Interviewer: How does a binder grip a site where aromatic rings sit among hydroxyl groups, exposed backbone and lysines, covering the greasy parts without stranding the polar ones? That is the problem a bacterial 8-oxo-dGTP diphosphatase poses for this nanobody.

The target sequence: MKHYEVVAAVFTDEQDRIYCARRKNDGELASKWEFPGGKIEAGETSEEALIREIKEELSADIEVLDYITTVNHQYTSFKLTMHAYYTKIKKGNLVLSEHTGEKWLKRKDLMTLDWAPADIPIVEILMKNMG

The starting nanobody: QLQLVETGGGLVKPGGSLRLSCVVSGFSLRYYPMAWVRQAPGKELEWVSTIASFIDDTYYEDSVRGRFTISTDNAKNTLYLQMSSLKPEDTAVYYCARELPSYSDEGGIFDPWGQGTQVTVSS

Computed backbone of the complex, before any changes:
Amino acid sequence: MKHYEVVAAVFTDEQDRIYCARRKNDGELASKWEFPGGKIEAGETSEEALIREIKEELSADIEVLDYITTVNHQYTSFKLTMHAYYTKIKKGNLVLSEHTGEKWLKRKDLMTLDWAPADIPIVEILMKNMG
Amino acid sequence: QLQLVETGGGLVKPGGSLRLSCVVSGFSLRYYPMAWVRQAPGKELEWVSTIASFIDDTYYEDSVRGRFTISTDNAKNTLYLQMSSLKPEDTAVYYCARELPSYSDEGGIFDPWGQGTQVTVSS
């Protein structure tokens, strides 16, 4: 059985708001919201993958902070494991290259967005862990 | 309403080709694994192929590998199965289905399903 490991960056600001991103549409239905991230490549740690993915997608240098959770999505032909970490922008601003929108939301408001199915368990955990 | 509509089935000679289509409405197929599953007369459902666009990968049952190609057109929200080198044992009703994840050790759950399209491979 094939196993994919991906990482998700959860950015917080000084008001503990969460960065939410929306990918560009490629169809009639509106794109869903997601946390930035991507696949862990061979030989990378989760932190290395996060740093690389965010640089590629959002043109930002980041610091990887505390681990949040790991979600295992089991399918018939493959397993998708998502590792989520808090992250902080070290330098610059997030520059959307693959996304058409962004929002900074308080944790209580996260479920007002239409999230990608794979990200929903992370959203639920963030809402339970209100600081 | 979630809806999957299969088309493209028909009667074809051994060695022939068919292309099945599954038009999806009510959800965006790119966020879910999408599968073709078939049922031959008097037999149980048999998984054929899955495409997971969000991880850029495809999976095939051994008996169809190299003969069938699964693909999507995300802009049209449509799933395809290109079948070639068809054999009589490929005769079945072909369904498209969306796969939902399981958070236990069991495999995923197919929901919803289309109504199916008949493929008959006969001399």
């Amino acid at each position: 059985m094939k196993h994919y490991e991906v990482v998700a960056a959860v950015f917080t600001d000084e008001q503990d708001r969460i960065y939410c991103a929306r990918r560009k549409n490629d169809g009639e239905l509106a794109s869903k919201w997601e946390f930035p991230g991507g696949k862990i490549e061979a030989g990378e740690t989760s932190e290395e993958a996060l740093i690389r993915e965010i640089k590629e997608e959002l043109s930002a240098d980041i610091e990887v902070l505390d681990y949040i959770t790991t979600v295992n999505h089991q399918y018939t032909s493959f397993k998708l494991t998502m590792h989520a970490y808090y992250t902080k922008i070290k330098k610059g601003n997030l520059v959307l290259s693959e996304h058409t929108g962004e929002k900074w939301l308080k944790r209580k408001d996260l479920m007002t967005l239409d999230w990608a199915p794979a990200d929903i368990p992370i959203v639920e955990i963030l809402m339970k862990n209100m600081g | 309403q979630l809806q999957l509509v299969e088309t493209g089935g028909g009667l074809v000679k051994p060695g022939g080709s068919l292309r099945l289509s599954c038009v999806v409405s009510g959800f965006s197929l790119r966020y879910y694994p999408m599968a073709w599953v078939r049922q031959a007369p008097g037999k149980e459902l048999e998984w054929v192929s899955t495409i997971a666009s969000f991880i850029d990968d495809t999976y095939y049952e051994d008996s169809v590998r190299g003969r069938f190609t699964i693909s999507t057109d995300n802009a049209k929200n449509t799933l395809y199965l290109q079948m070639s080198s068809l054999k009589p044992e490929d005769t079945a009703v072909y369904y498209c289905a969306r796969e939902l994840p399981s958070y236990s050790d069991e495999g995923g759950i197919f929901d919803p399903w289309g109504q199916g399209t008949q493929v008959t491979v006969s001399s």

Designer: Everything said here about structures and binding is computed, not measured. Numbering runs sequentially along each chain, without an antibody scheme.

At the start, the nanobody's CDR1 loop lies against target Lys32, Ala116 and Pro117 and reaches Tyr75 and Phe78. CDR2 covers the target's Tyr4 and Phe78 rings, with Lys2 and Lys39 alongside. CDR3 follows the target from Asn72 to Thr76, mixing packing with hydrogen bonds.

Interviewer: What does Gly108→Trp do in the binder's CDR3?

Designer: Computed binding goes down. The glycine only grazes target Gln74, Tyr75 and Thr76, while the tryptophan rests against Thr76. That added contact may not repay the cost of fitting a bulky ring into a flexible spot. The starting design stays.

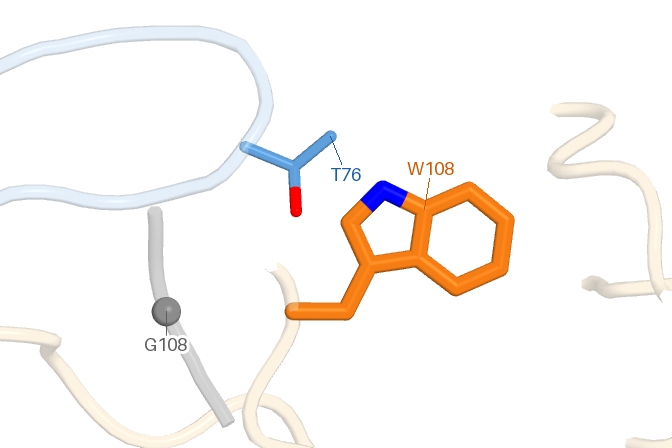
Gly108→Trp near target Thr76, with the old binder laid onto the new pose, the old side chain gray, the new one orange and the target blue. Dashes in these pictures mark polar contacts in a single prediction; some don't hold up in repeat predictions, and the text doesn't count them.

Interviewer: And Tyr59→Leu, in CDR2?

Designer: That swap sends computed binding up. Leucine gives up the tyrosine's hydrogen bond to target Tyr4 but still packs against Lys2, Ser77 and Phe78. Binder Trp47, Ile55 and Phe110 gain contact with target Ser77, Leu80 and Thr76 respectively, although binder Phe54 leaves target Phe78. The smaller side chain may let the surfaces settle together. This mutant becomes the best design so far.

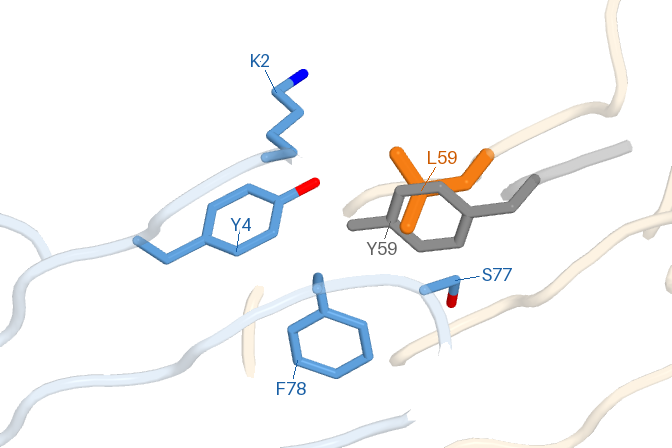
Tyr59→Leu with target Lys2, Tyr4, Ser77 and Phe78.

Interviewer: How does Thr50→Asn fare in the same loop?

Designer: Computed binding drops, so threonine stays. It only brushes target Ser77 and Phe78, whereas asparagine hydrogen-bonds to Ser77, and binder Tyr31 picks up target Ser31. Those gains don't explain the drop, though an amide may pay more to shed water than its new bond returns.

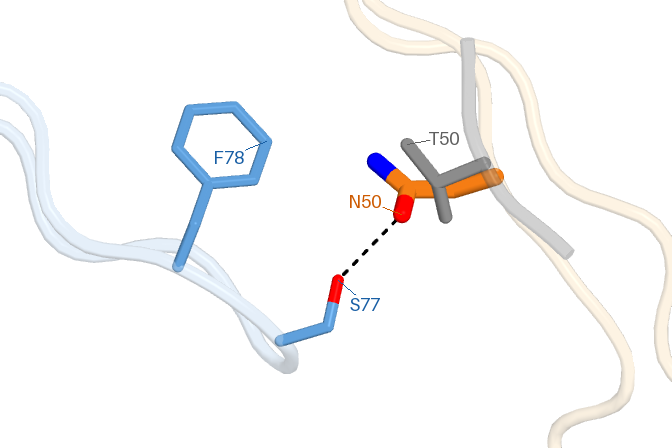
Thr50→Asn beside target Ser77 and Phe78.

Interviewer: What about Phe110→Leu, in CDR3?

Designer: Computed binding goes up, and the swap is carried forward. Both side chains lean on target Thr76, so the differences lie elsewhere. Binder Glu99 trades its hydrogen bond to the target's Thr76 side chain for bonds to the backbone and hydroxyl of Ser77. Binder Phe54 gains contact with target Tyr75, while binder Tyr31 loses target Ala116. Leucine may help by letting its neighbours adjust.

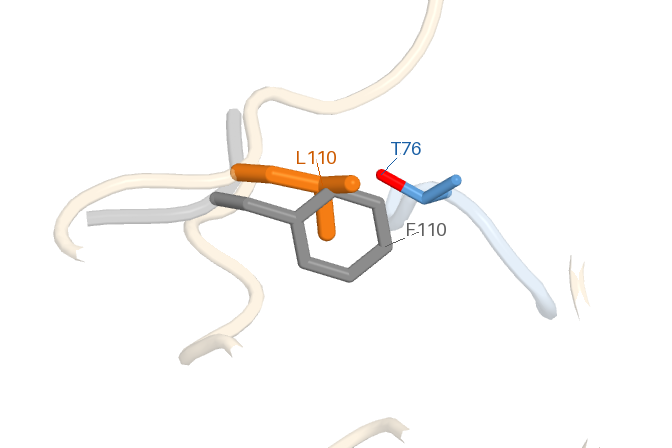
Phe110→Leu next to target Thr76.

Interviewer: What happens with Gly108→Phe in the binder?

Designer: This mutant lowers computed binding and is set aside. As with tryptophan, a ring against target Thr76 replaces glycine's faint contact with Gln74 through Thr76. Both aromatic swaps suggest that the loop needs glycine's small size or backbone freedom here.

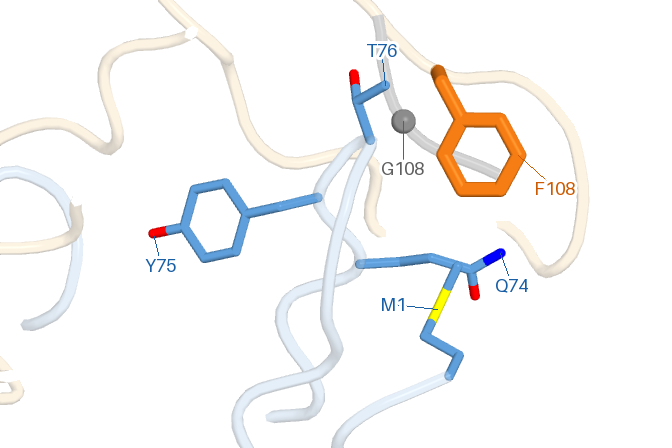
Gly108→Phe with target Met1, Gln74, Tyr75 and Thr76.

Interviewer: And next door in CDR3, Ile109→Thr?

Designer: Computed binding rises, making this the best design so far. Neither residue does more than skim target Thr76. However, binder Glu99 regains its hydrogen bond to that side chain, and binder Gly108 forms a backbone-to-backbone bond with target Gln74. The benefit looks indirect: a smaller, more polar residue may let the loop lie better along the target.

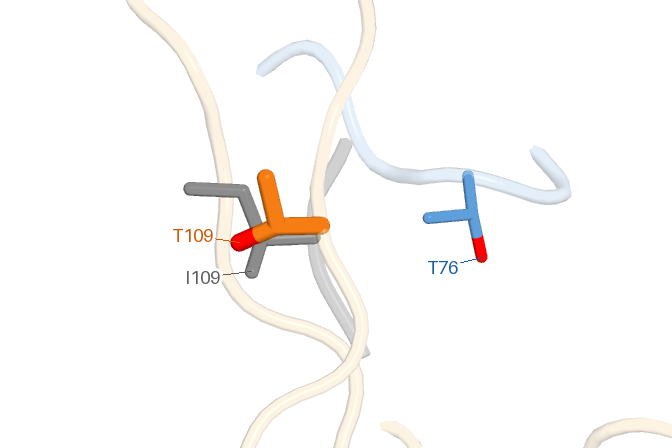
Ile109→Thr near target Thr76.

Interviewer: Back in CDR2, what comes of Ile55→Trp?

Designer: Computed binding falls steeply. Isoleucine fits against target Tyr4, Phe78 and Leu80, and its backbone hydrogen-bonds to Lys39. Tryptophan extends the packing to target Val6 and Lys39 but loses that bond. Binder Tyr31, Ala52 and Phe54 also lose their contacts with target Pro117, Phe78 and Tyr75, and binder Arg30 comes near the like-charged target Arg23. The large ring probably shifts the whole binder. Isoleucine stays.

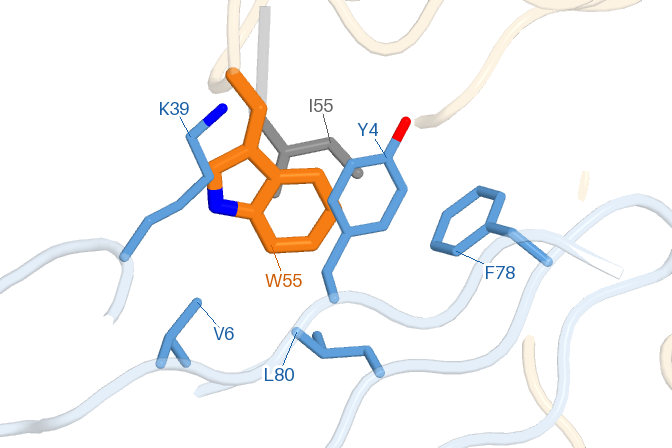
Ile55→Trp among target Tyr4, Val6, Lys39, Phe78 and Leu80.

Interviewer: What does Asp57→Asn do in that loop?

Designer: Computed binding holds about level. Both residues pack against target Tyr4 and hydrogen-bond to it. The neutral amide loses the salt bridge to target Lys2 but gains a hydrogen bond to Lys39, plausibly an even trade. The best design so far keeps aspartate.

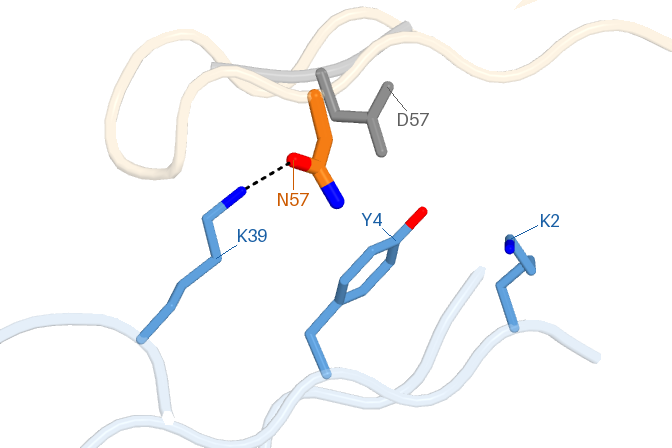
Asp57→Asn with target Lys2, Tyr4 and Lys39.

Interviewer: And Ser102→Tyr, in CDR3?

Designer: Down goes computed binding, so serine remains. The backbone hydrogen bond with target Gln74 survives, but the ring finds no new partner. Meanwhile binder Glu99 loses a hydrogen bond to target Thr76, binder Leu110 comes off that same residue, and binder Tyr103 leaves target Val71. The extra bulk seems to disturb the rest of the loop.

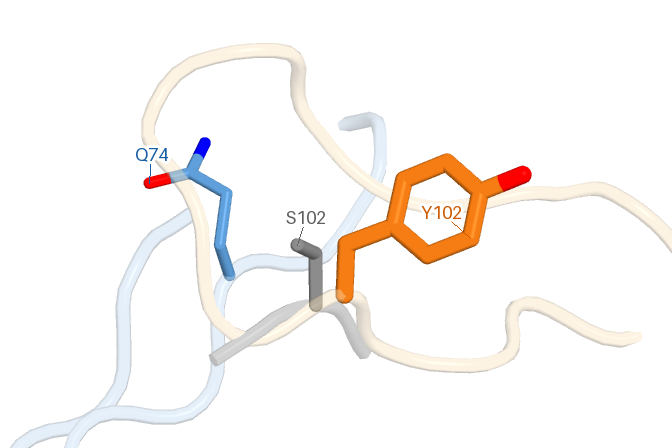
Ser102→Tyr beside target Gln74.

Interviewer: How about Leu59→Asp, in CDR2?

Designer: There is a large drop in computed binding. In the best design so far, leucine packs against target Lys2 and Phe78. Aspartate hardly reaches Lys2 and forms no salt bridge. The backbone of binder Thr58 gains a bond to that lysine, but binder Trp47 and Thr50 lose target Ser77, and binder Phe54 loses target Tyr75. This spot appears to need nonpolar surface despite the nearby positive charge, and leucine is kept.

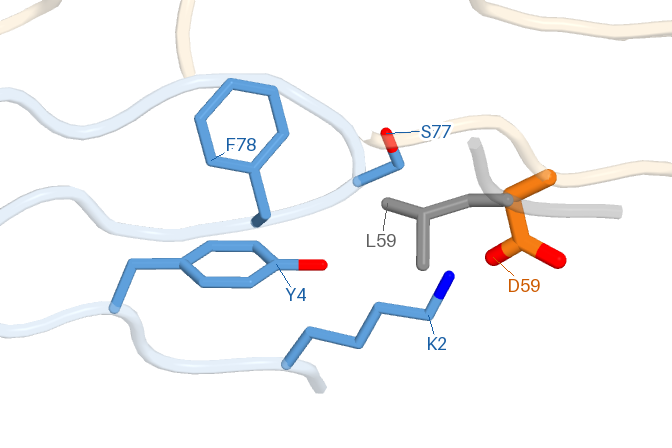
Leu59→Asp with target Lys2, Tyr4, Ser77 and Phe78.

Interviewer: What follows from Leu100→Gln, in CDR3?

Designer: Computed binding is essentially unchanged. Either side chain makes only glancing contact with target Gln74 and Tyr75, which may be why polarity matters little here. The swap is not kept.

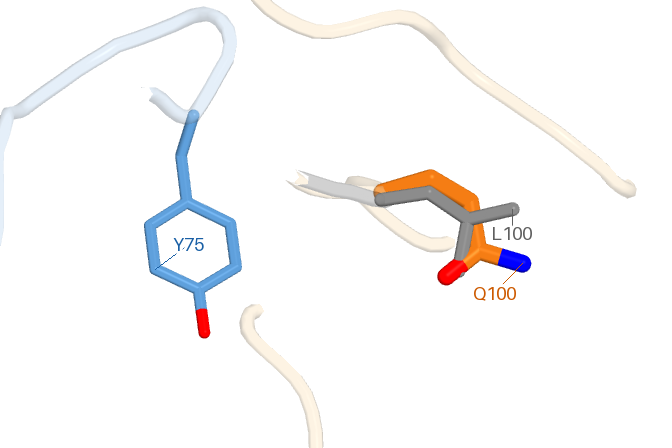
Leu100→Gln near target Tyr75.

Interviewer: And the binder's Leu110→Ser?

Designer: This mutant takes computed binding far down and is dropped. Leucine rests on target Thr76, while serine has no lasting contact with the target. Binder Glu99 loses a hydrogen bond to Thr76, and binder Tyr103 loses both its packing on target Val71 and its bond to His73. Binder Arg30 again approaches target Arg23. Despite some new packing elsewhere, removing this nonpolar support seems to loosen CDR3.

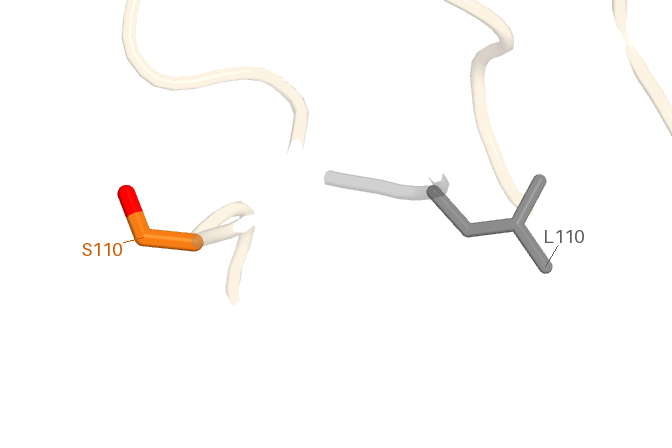
Leu110→Ser, with the old binder laid onto the new pose and no target residue close enough to draw.

Interviewer: What about Leu110→Phe, which restores the starting residue?

Designer: Computed binding barely moves, and leucine stays. Both residues pack against target Thr76, which loses a hydrogen bond with binder Glu99 and gains one with the backbone of binder Gly108. Leucine's earlier advantage doesn't reappear now that binder Thr109 is present, so its value may depend on that neighbour.

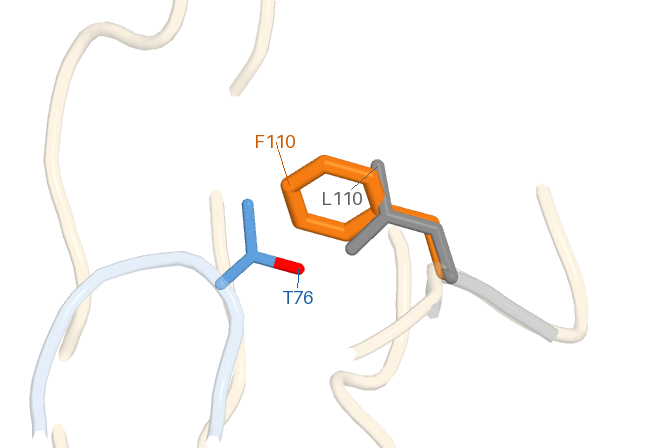
Leu110→Phe next to target Thr76.

Interviewer: And the corresponding reversal in CDR2, Leu59→Tyr?

Designer: Computed binding goes down sharply. Tyrosine recovers its hydrogen bond to target Tyr4 and lies against Ser77 and Phe78, but lacks leucine's packing on Lys2. Binder Phe54 regains target Phe78, yet binder Trp47 and Thr50 lose target Ser77, and binder Glu99 no longer packs against target Thr76. The ring seems to make its own contacts at its neighbours' expense. Leucine is retained.

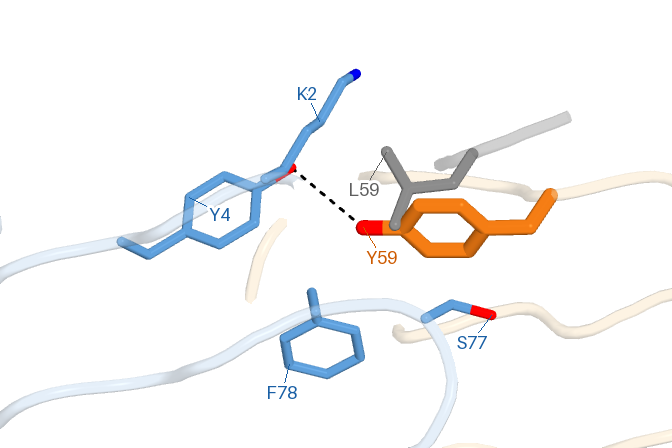
Leu59→Tyr with target Lys2, Tyr4, Ser77 and Phe78.

Interviewer: How does Leu110→Thr turn out in CDR3?

Designer: It brings computed binding down, though less than serine does, and is not kept. Leucine's packing on target Thr76 fades to a light touch, with no other contact changes. Threonine is probably too short and polar to fill the space.

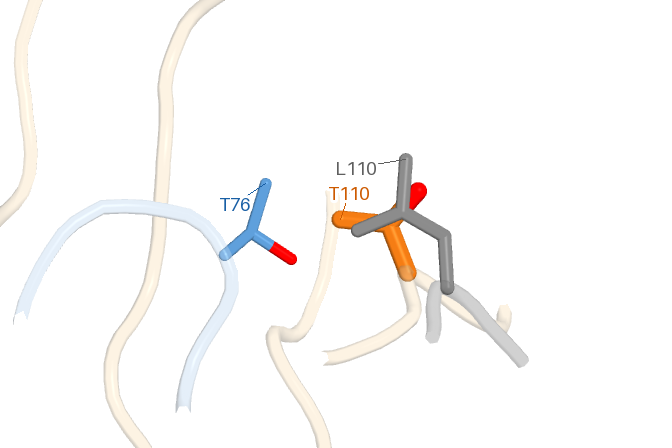
Leu110→Thr beside target Thr76.

Interviewer: What does Leu59→Ile do in CDR2?

Designer: Computed binding stays about the same. Isoleucine meets target Lys2 and Phe78 just as leucine does, suggesting that size and nonpolar character matter more than branching. Leucine remains in place.

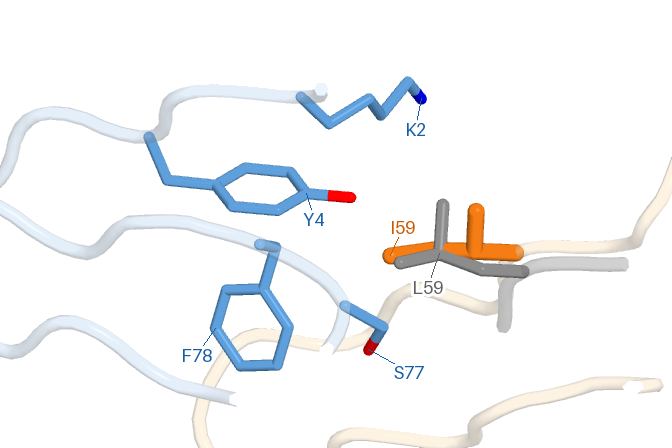
Leu59→Ile with target Lys2, Tyr4, Ser77 and Phe78.

Interviewer: Which design comes out best overall?

Designer: The one carrying Tyr59→Leu/Ile109→Thr/Phe110→Leu. Its computed binding is far above the start's, and its interface is predicted with confidence.

Its sequence: QLQLVETGGGLVKPGGSLRLSCVVSGFSLRYYPMAWVRQAPGKELEWVSTIASFIDDTLYEDSVRGRFTISTDNAKNTLYLQMSSLKPEDTAVYYCARELPSYSDEGGTLDPWGQGTQVTVSS

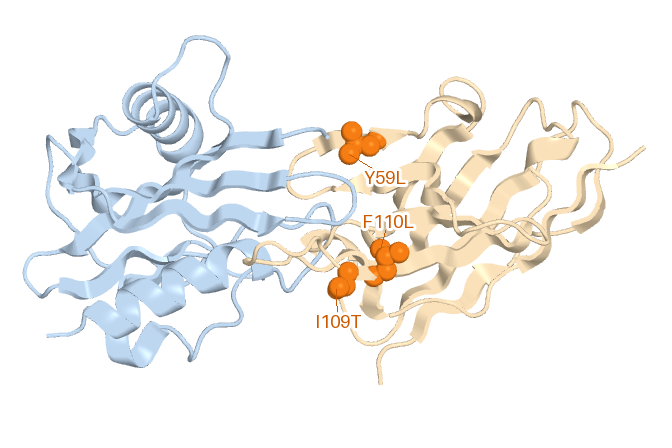
The whole final complex, with the target pale blue, the binder pale orange and the side chains of Tyr59→Leu/Ile109→Thr/Phe110→Leu as orange spheres.

Interviewer: So what does this target want from a binder?

Designer: The predictions favor moderately sized aliphatic side chains around target Phe78: isoleucine at binder position 55, and leucine or isoleucine at 59. Beside them, binder position 57 can hydrogen-bond to target Tyr4 with either aspartate or asparagine. Against target Thr76, they favor a substantial nonpolar residue at binder position 110, either leucine or phenylalanine.

The modelled polar network runs from binder Glu99 to target Thr76 and Ser77, from binder Thr50 to target Ser77, and from the backbones of binder Ser102 and Gly108 to target Gln74. Binder Thr109 appears to support it indirectly. Binder Tyr31, Pro33, Phe54, Pro101 and Tyr103 add packing, though, like Glu99, they are never swapped.

The predictions disfavor aromatic bulk at binder positions 55, 59, 102 and 108, aspartate at 59, asparagine at 50, and small polar residues at 110. A new contact alone is a poor guide at this site, so judge each swap by what happens to its neighbours' contacts as well.